Mutational study of an antibody Fv designed against protein O27280

The target was the protein with UniProt accession O27280, or a domain of it, with the sequence: MDSMNVPEVLEIKRIVEESESVKTFIFSWDFRREVRPGQFVMVWDFRDEKPMSVSLIDPVRSEIGISIRRVGEFTDRVHGLSEGDLLGIRGPYGRGFELMGRDILLVGGGIGMAPLAALADEATARGMRVDALVAARTADELLFLDRLEAAGVNISTCTDDGSCGFKGFAHERLLTLEENHDMAAVCGPEPMMFQVMRILDERDVPAQLSLERYMKCAVGICGQCCLDDTGFRVCAEGPVFWSQELSRVREFGRYRRDPAGRRVPW

The starting Fv comprised heavy chain (HC) and light chain (LC) variable domains: VH: QVQLQQSGPGLVKPSQTLSLTCAISGDSVSSDSAAWNWIRQSPSRGLEWLGRTYYTSKWYNDYAVSVKSRITINPDTSKNQFSLQLNSVTPEDTAVYYCAREYPGDLYGMDVWGQGTLVTVSS VL: QSVLTQPPSASGTPGQRVTISCSGSSSNIGSYYVYWYQQLPGTAPKLLIYGNNQRPSGVPDRFSGSKSGTSASLAITGLQAEDEADYYCQSYDSSLSGYVFGGGTKLTVL

Structure prediction before any mutation:
Amino acid sequence: MDSMNVPEVLEIKRIVEESESVKTFIFSWDFRREVRPGQFVMVWDFRDEKPMSVSLIDPVRSEIGISIRRVGEFTDRVHGLSEGDLLGIRGPYGRGFELMGRDILLVGGGIGMAPLAALADEATARGMRVDALVAARTADELLFLDRLEAAGVNISTCTDDGSCGFKGFAHERLLTLEENHDMAAVCGPEPMMFQVMRILDERDVPAQLSLERYMKCAVGICGQCCLDDTGFRVCAEGPVFWSQELSRVREFGRYRRDPAGRRVPW
Amino acid sequence: QVQLQQSGPGLVKPSQTLSLTCAISGDSVSSDSAAWNWIRQSPSRGLEWLGRTYYTSKWYNDYAVSVKSRITINPDTSKNQFSLQLNSVTPEDTAVYYCAREYPGDLYGMDVWGQGTLVTVSS
Amino acid sequence: QSVLTQPPSASGTPGQRVTISCSGSSSNIGSYYVYWYQQLPGTAPKLLIYGNNQRPSGVPDRFSGSKSGTSASLAITGLQAEDEADYYCQSYDSSLSGYVFGGGTKLTVL
Repeated sequence: MDSMNVPEVLEIKRIVEESESVKTFIFSWDFRREVRPGQFVMVWDFRDEKPMSVSLIDPVRSEIGISIRRVGEFTDRVHGLSEGDLLGIRGPYGRGFELMGRDILLVGGGIGMAPLAALADEATARGMRVDALVAARTADELLFLDRLEAAGVNISTCTDDGSCGFKGFAHERLLTLEENHDMAAVCGPEPMMFQVMRILDERDVPAQLSLERYMKCAVGICGQCCLDDTGFRVCAEGPVFWSQELSRVREFGRYRRDPAGRRVPW
Repeated sequence: QVQLQQSGPGLVKPSQTLSLTCAISGDSVSSDSAAWNWIRQSPSRGLEWLGRTYYTSKWYNDYAVSVKSRITINPDTSKNQFSLQLNSVTPEDTAVYYCAREYPGDLYGMDVWGQGTLVTVSS
Repeated sequence: QSVLTQPPSASGTPGQRVTISCSGSSSNIGSYYVYWYQQLPGTAPKLLIYGNNQRPSGVPDRFSGSKSGTSASLAITGLQAEDEADYYCQSYDSSLSGYVFGGGTKLTVL
């Protein structure tokens, strides 16, 4: 087994509370090893292991950050940790986002803004113009607004309940925005991504979307992360896919699979 | 404008110590955003990384395994320079030696190089 | 033999496109950033590409880098006489715990 497939035990250097339900855990990282926005790591709490997107890539401080939403037993345990506590990290894995052109649109829903915040930092550092549509159910769940503003990102917000910005869904707000982007990057709830992808495809905007699936090995061996129809492995050929790749996948945006492999409607 | 100026003898006898110095202008050897490298180049081995020194909360060194038992790289903050010592040299250590600045924090690689010093190891 | 493998030479005519390959393994190019350096005769190497595919300020956009799997590539379009130089790829190697360079490619502009 390659040494990169064994968790390295790292000390939590710093914890940032992004919202009531989201924390960013920061670790020291040797940046001679490539890390790209949109890649993920497997986080091991010494009982269980789950994939998490990299949300901060800071070579200047030699730090990576991993943003984790509290949604269940594993994430509850991780949220209970303090600075100085240990976690296992293996990776990074997967295909990250590719930047092209001069103007990029980011569309993020909830915790899906985490990998897009890392991409925004890279895009602005390259001198690209970055527009971000940040979506959530309510204002308190909008993530990374101050960080994006400090990076010079042009922010539009939407909330389901209208407590901040446009009242409605991300794809509804998108219909009211400028159409002149060289590319888009999308991450969030899969139904949102499906609707956003359809609009971007109609506008001929190249789009990359980041998918979430159940993962075990993270290196393409076990097959647990495969997409229906194509056999693409999210951990190896993704998690970031071009919209053209996903247009051949009937599952995308229509149903999901639980850990036992059963179809469950969105 | 960052410049690296190398100095040191160009002829060293076998079994003795090769010593070179790299003076830095326009930057600080103790900058927490930079690492200071030595690389050599020979016709038989091409470009070969030897090691680096850098400061964060304290000084660190990384050395290539092939020379780790013989190499020392030292910063000198008072003179704003860093040195290479390579002990017990043989004719196979004959090469052009370069110092170089690296920006690991910006992932820039080795963006500024010294002029190079040909060191011949010969009796 | 160099840890990273490059063709020893390449050639092209002015205005043409030339590609220089750099082949490695999972312990280097497969997991670590790739850099490219240009070395003009009698001079020190100069950083040409960093982070797989990015150009420092002052490097023309006719130079581009790419990476796929354990291999990397430098492309030069609109070839000019001044591009005649040696080109080296560089990465980190985890098994050697250090930086590694390719053997170099001598580019001749015909």

The site on the target consisted of the loop from Asp30 to Val35, the loop residues Asp2, Pro59 and Val60, and the helical residues Ser3, Met4 and Arg126. Numbering is sequential along each chain rather than by an antibody scheme, and residues without an HC or LC prefix belong to the target. All structures and effects on binding were computed, and are presumably reasonable estimates rather than measurements. Each variant was made from the best design so far, the incumbent, beginning with an Fv that could not be placed reliably on the target.

1. LC Tyr92 in CDR-L3, which had no assignable contacts, was mutated to Trp. The binder bearing this mutation was predicted to engage the target as poorly as the incumbent did. The larger ring brought no settled binding mode, and the starting design was retained.

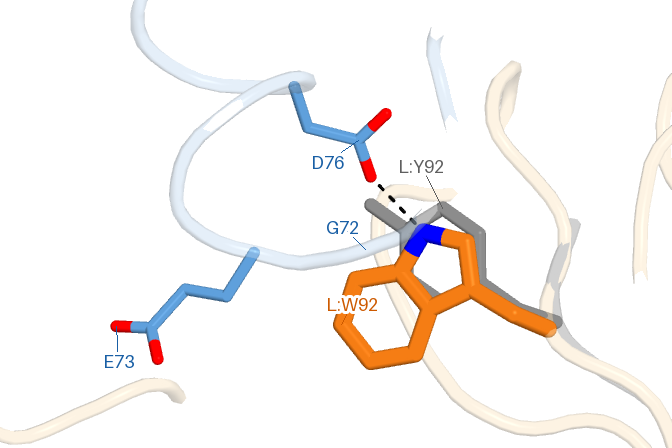
LC Tyr92 to Trp near target Gly72, Glu73 and Asp76, with the earlier binder overlaid on the new pose, the old side chain gray, the new one orange and target residues blue. Each close-up shows one of several predicted models, with close polar atoms joined by dashes; the text goes by what most predictions agree on, which may be fewer bonds.

2. HC Asp62 to Glu in the framework was paired with HC Leu107 to Tyr in CDR-H3; neither original residue had a defined partner. The predicted interaction gained greatly in strength, and this variant became the incumbent. HC Glu62 formed a salt bridge with Arg32, and HC Tyr107 rested against Pro59. The reach of the longer acid and the fit of an aromatic ring against proline could both have helped.

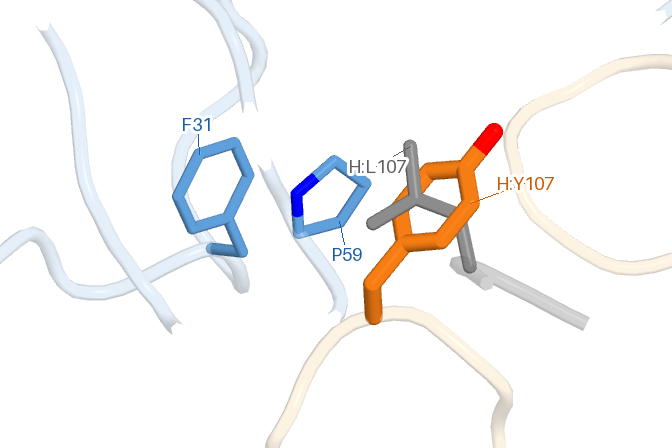
HC Leu107 to Tyr, with target Phe31 and Pro59.

3. HC Asp106 in CDR-H3, which lay against Arg32 and near the like-charged Asp30, was mutated to Trp, and LC Tyr32 in CDR-L1, which contacted Arg32 and Arg33, to Arg. The variant showed sharply reduced binding in the prediction and was discarded. No reliable placement remained, plausibly because an acid had been removed and a positive charge added beside the target's arginines.

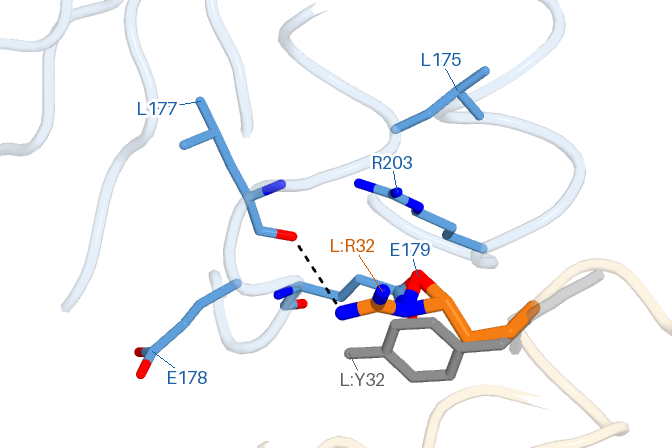
LC Tyr32 to Arg near target Leu177, Glu178 and Glu179, with the earlier binder overlaid on the new pose.

4. HC Asn61 in CDR-H2, which had no stable contact, was mutated to Asp, alongside the reversions HC Glu62 to Asp and HC Tyr107 to Leu, at the contacts with Arg32 and Pro59 respectively. Computed binding dropped steeply, and the incumbent stood. The Fv no longer had a defined position. Loss of the ring against Pro59 was a possible cause, although the three mutations could not be separated.

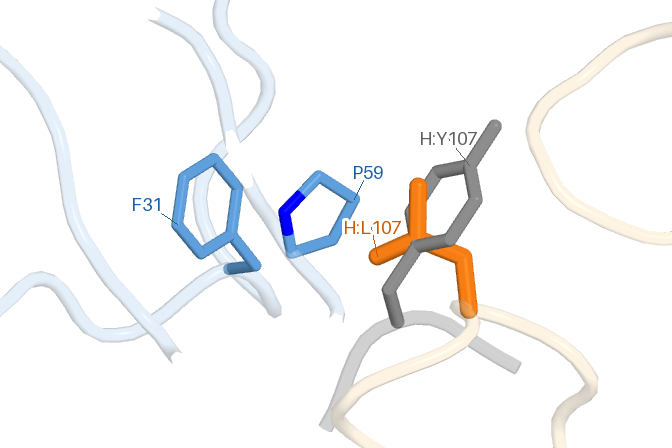
HC Tyr107 to Leu, with target Phe31 and Pro59.

5. HC Glu62, the partner of Arg32, was shortened to Asp, and LC Gln54 in CDR-L2, which grazed Arg126, was mutated to Trp. Given these mutations, the binder was expected to bind slightly worse, and neither was kept. HC Asp62 scarcely reached Arg32, while LC Trp54 lay against Ala125 and Arg126. HC Tyr107 also gained contact with Phe31, and LC Asn53 a hydrogen bond to Arg126. Since the complex survived with HC Asp62, HC Tyr107 appeared the more important of the earlier pair.

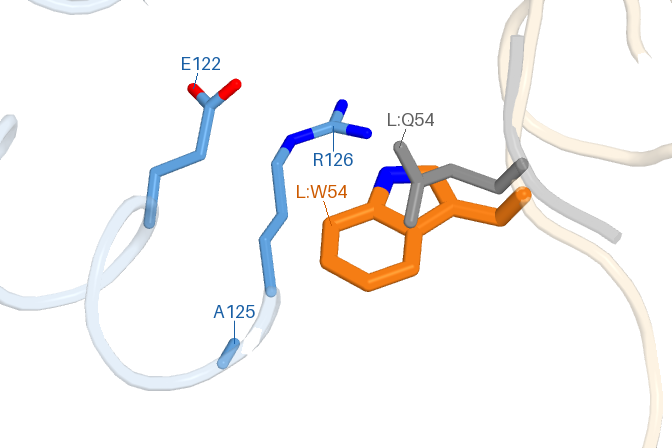
LC Gln54 to Trp, with target Glu122, Ala125 and Arg126.

6. HC Glu62 to Asp, at the Arg32 salt bridge, was combined with LC Asn53 to Glu and LC Gln54 to Arg, both at CDR-L2 positions that brushed Arg126. This binder was predicted to engage the target far less tightly than the incumbent and was rejected. The Fv shifted, with HC Asp62 only skimming Arg32 and LC Arg54 only skimming Ala125. LC Glu53 formed a salt bridge with Arg126 but also approached Glu122, whose repulsion may have offset that gain.

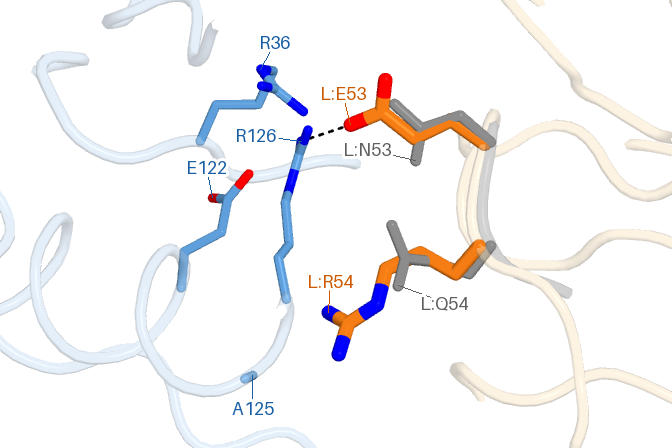
LC Asn53 to Glu and LC Gln54 to Arg, with target Arg36, Glu122, Ala125 and Arg126.

7. HC Glu62 to Asp and LC Asn53 to Glu, facing Arg32 and Arg126 respectively, were next joined by LC Ser31 to Asp, at a CDR-L1 position that shared a backbone hydrogen bond with Glu34. The modelled interaction probably lost strength against the incumbent, which was retained. LC Asp31 preserved that bond and contacted Met4, while HC Asp62 hardly met Arg32. LC Glu53 formed salt bridges with Arg36 and Arg126, yet again lay near Glu122, suggesting a recurring penalty.

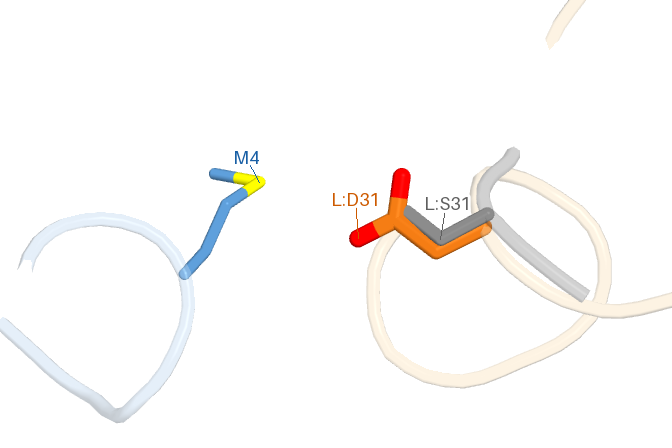
LC Ser31 to Asp, with target Met4.

8. Three residues were mutated to Asp: HC Tyr60 in CDR-H2, which had no stable contact, HC Glu62, which paired with Arg32, and LC Asn53, which grazed Arg126. The variant showed improved predicted binding and became the incumbent. HC Asp60 found no steady partner and HC Asp62 touched Arg32 only lightly, but LC Asp53 formed a salt bridge with Arg126. The shorter acid may have reached the arginine without crowding Glu122, although its contribution was not isolated.

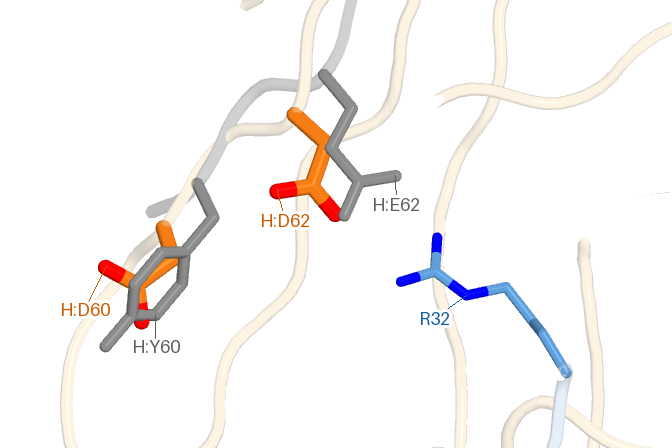
HC Glu62 to Asp and HC Tyr60 to Asp, with target Arg32.

9. HC Asp60 was returned to Tyr, and LC Ser94 in CDR-L3 was mutated to Asp; neither had touched the target consistently. Predicted binding dropped, and the variant was set aside. LC Asp94 gained a hydrogen bond to Ser3, and HC Tyr60 made no lasting contact, so the contacts did not explain the loss.

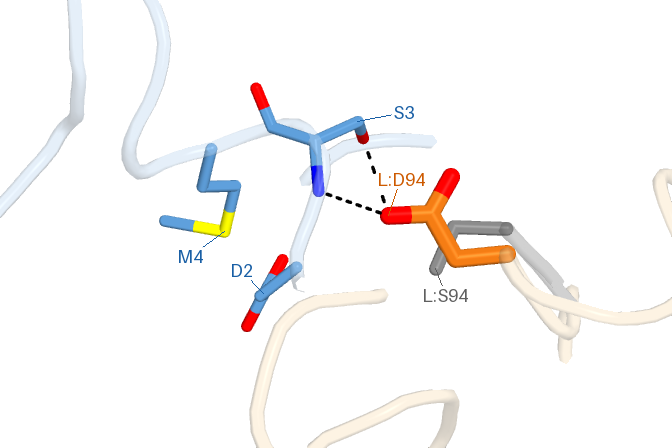
LC Ser94 to Asp, with target Asp2, Ser3 and Met4.

10. LC Tyr32, which lay against Arg32 and Arg33, was mutated to Asp. With this single mutation, the binder was expected to bind far worse, and the incumbent stood. The Fv could no longer be positioned reliably. Since even a complementary charge failed to replace it, the ring's broad contact with the arginines was probably what mattered.

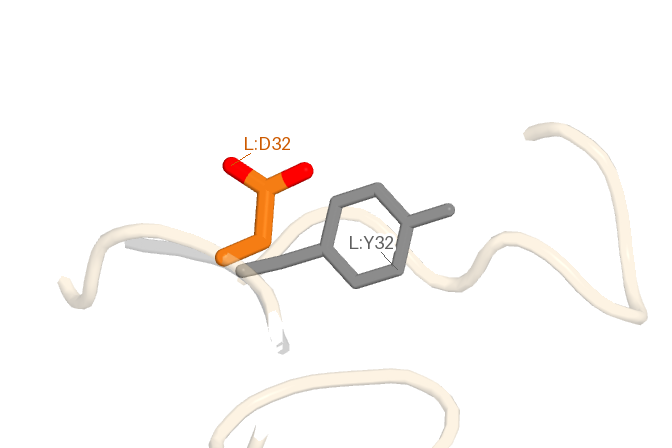
LC Tyr32 to Asp, with the earlier binder overlaid on the new pose.

11. HC Thr56 to Arg and HC Asp60 to Tyr altered two CDR-H2 residues without persistent target contacts. The resulting binder was predicted to engage the target slightly less tightly than the incumbent and was not kept. Neither new residue found a partner. Both made the Fv more positive, which might have disfavored binding to the arginine-bearing loop, but the contacts offered no explanation.

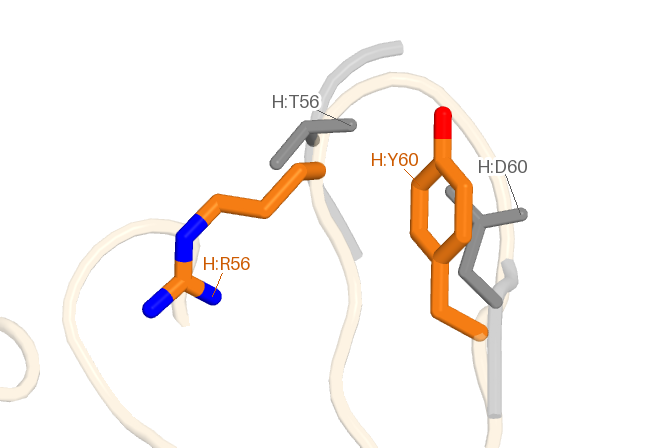
HC Thr56 to Arg and HC Asp60 to Tyr.

12. HC Gly105 in CDR-H3, in glancing contact with target Ser62, was mutated to Arg, and LC Ser94, which lacked a partner, to Asn. The computed interaction gained slightly in strength, and this variant became the incumbent. HC Arg105 made no stable contact, LC Asn94 hydrogen-bonded to Ser3, and HC Asp62 now formed a salt bridge with Arg32. These polar contacts may have supplied the gain, which could not be assigned to either mutation alone.

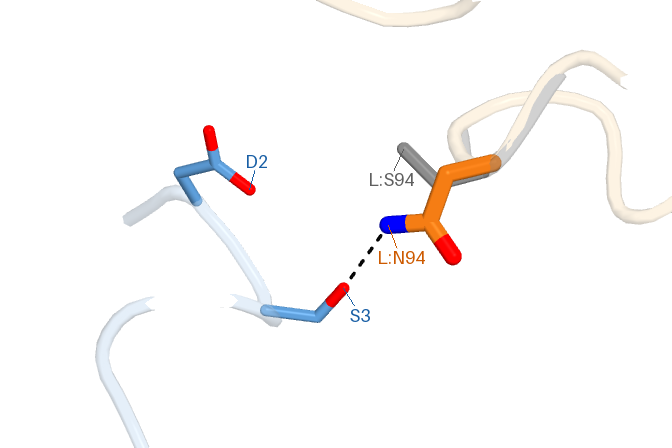
LC Ser94 to Asn, with target Asp2 and Ser3.

13. HC Arg52 in CDR-H2, close to the like-charged Arg32, was mutated to Trp; LC Ser31, backbone-bonded to Glu34, to Lys; and LC Tyr99 in CDR-L3, which flanked Arg32, to Glu. The variant showed greatly reduced predicted binding and was discarded. No dependable complex emerged. Adding bulk and removing a ring around Arg32 may have disrupted its seat, though no single mutation could be blamed.

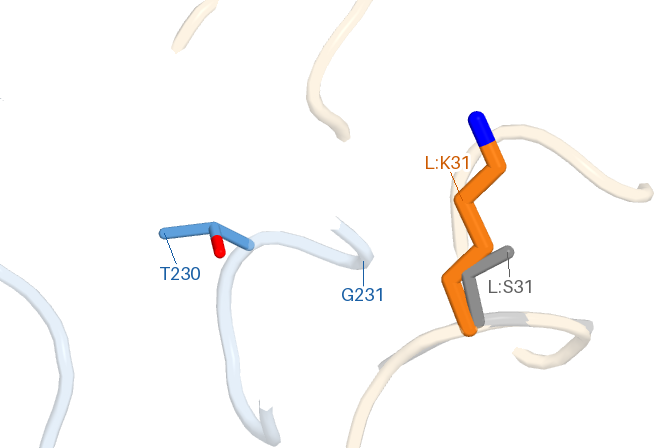
LC Ser31 to Lys near target Thr230 and Gly231, with the earlier binder overlaid on the new pose.

14. HC Asn61 to Tyr in CDR-H2 and LC Tyr35 to Trp in CDR-L1 enlarged two residues with no consistent target contact. Modelled binding stayed about level, and the incumbent was retained. LC Trp35 and LC Tyr33 gained packing against Arg32, and LC Gln54 against Arg126, but this extra contact apparently added little.

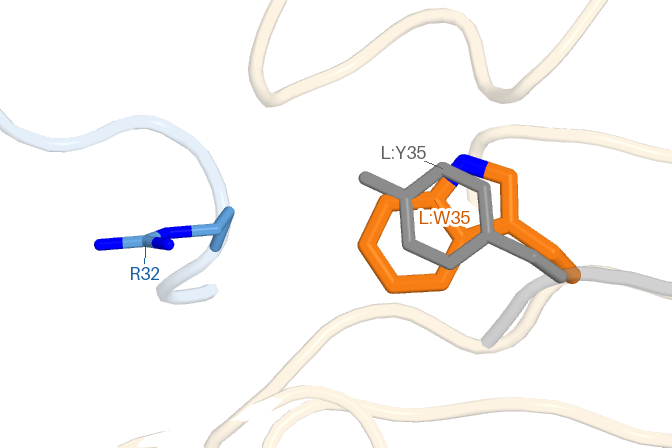
LC Tyr35 to Trp, with target Arg32.

The best design was variant 12, which formed a confidently modelled interface and was predicted to bind far better than the starting Fv. It carried HC Tyr60 to Asp, HC Gly105 to Arg, HC Leu107 to Tyr, LC Asn53 to Asp and LC Ser94 to Asn, giving the sequence: VH: QVQLQQSGPGLVKPSQTLSLTCAISGDSVSSDSAAWNWIRQSPSRGLEWLGRTYYTSKWDNDYAVSVKSRITINPDTSKNQFSLQLNSVTPEDTAVYYCAREYPRDYYGMDVWGQGTLVTVSS VL: QSVLTQPPSASGTPGQRVTISCSGSSSNIGSYYVYWYQQLPGTAPKLLIYGNDQRPSGVPDRFSGSKSGTSASLAITGLQAEDEADYYCQSYDNSLSGYVFGGGTKLTVL

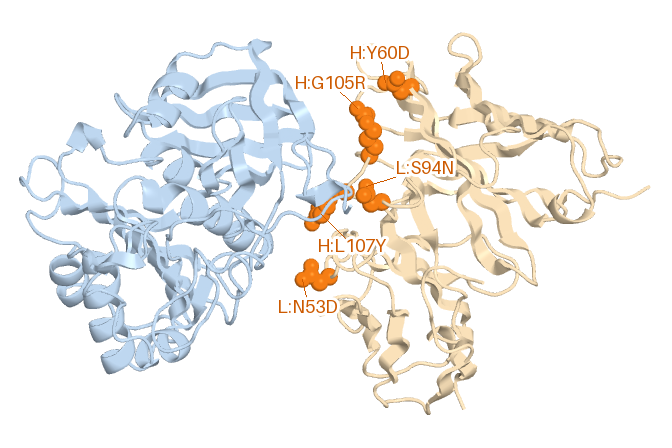
The final complex, with the target pale blue, the binder pale orange and side chains that differ from the start as orange spheres.

Taken together, the predictions favored a binder that surrounded Arg32 with aromatic rings and acids. LC Tyr32, LC Tyr92 and LC Tyr99 supplied the rings, and HC Asp62 and HC Asp106 the salt bridges. The rest of that loop was held by packing from LC Tyr33, by backbone hydrogen bonds from LC Ser31 and LC Tyr33, and by LC Asn52 and LC Lys67 as polar partners for Glu34. Beyond the loop, the favored design set aromatic HC Tyr107 and HC Tyr108 against the Pro59 and Val60 patch, a short acid at LC 53 against Arg126, and a neutral amide at LC 94 against Ser3. It also kept HC Asp60, despite its lack of a steady contact.

The predictions most clearly disfavored exchanging the ring of LC Tyr32 for a charged side chain. On the weaker evidence of combined mutations, they also argued against Leu at HC 107, Glu at LC 53 near Glu122, and replacing HC Asp106 or LC Tyr99 beside Arg32.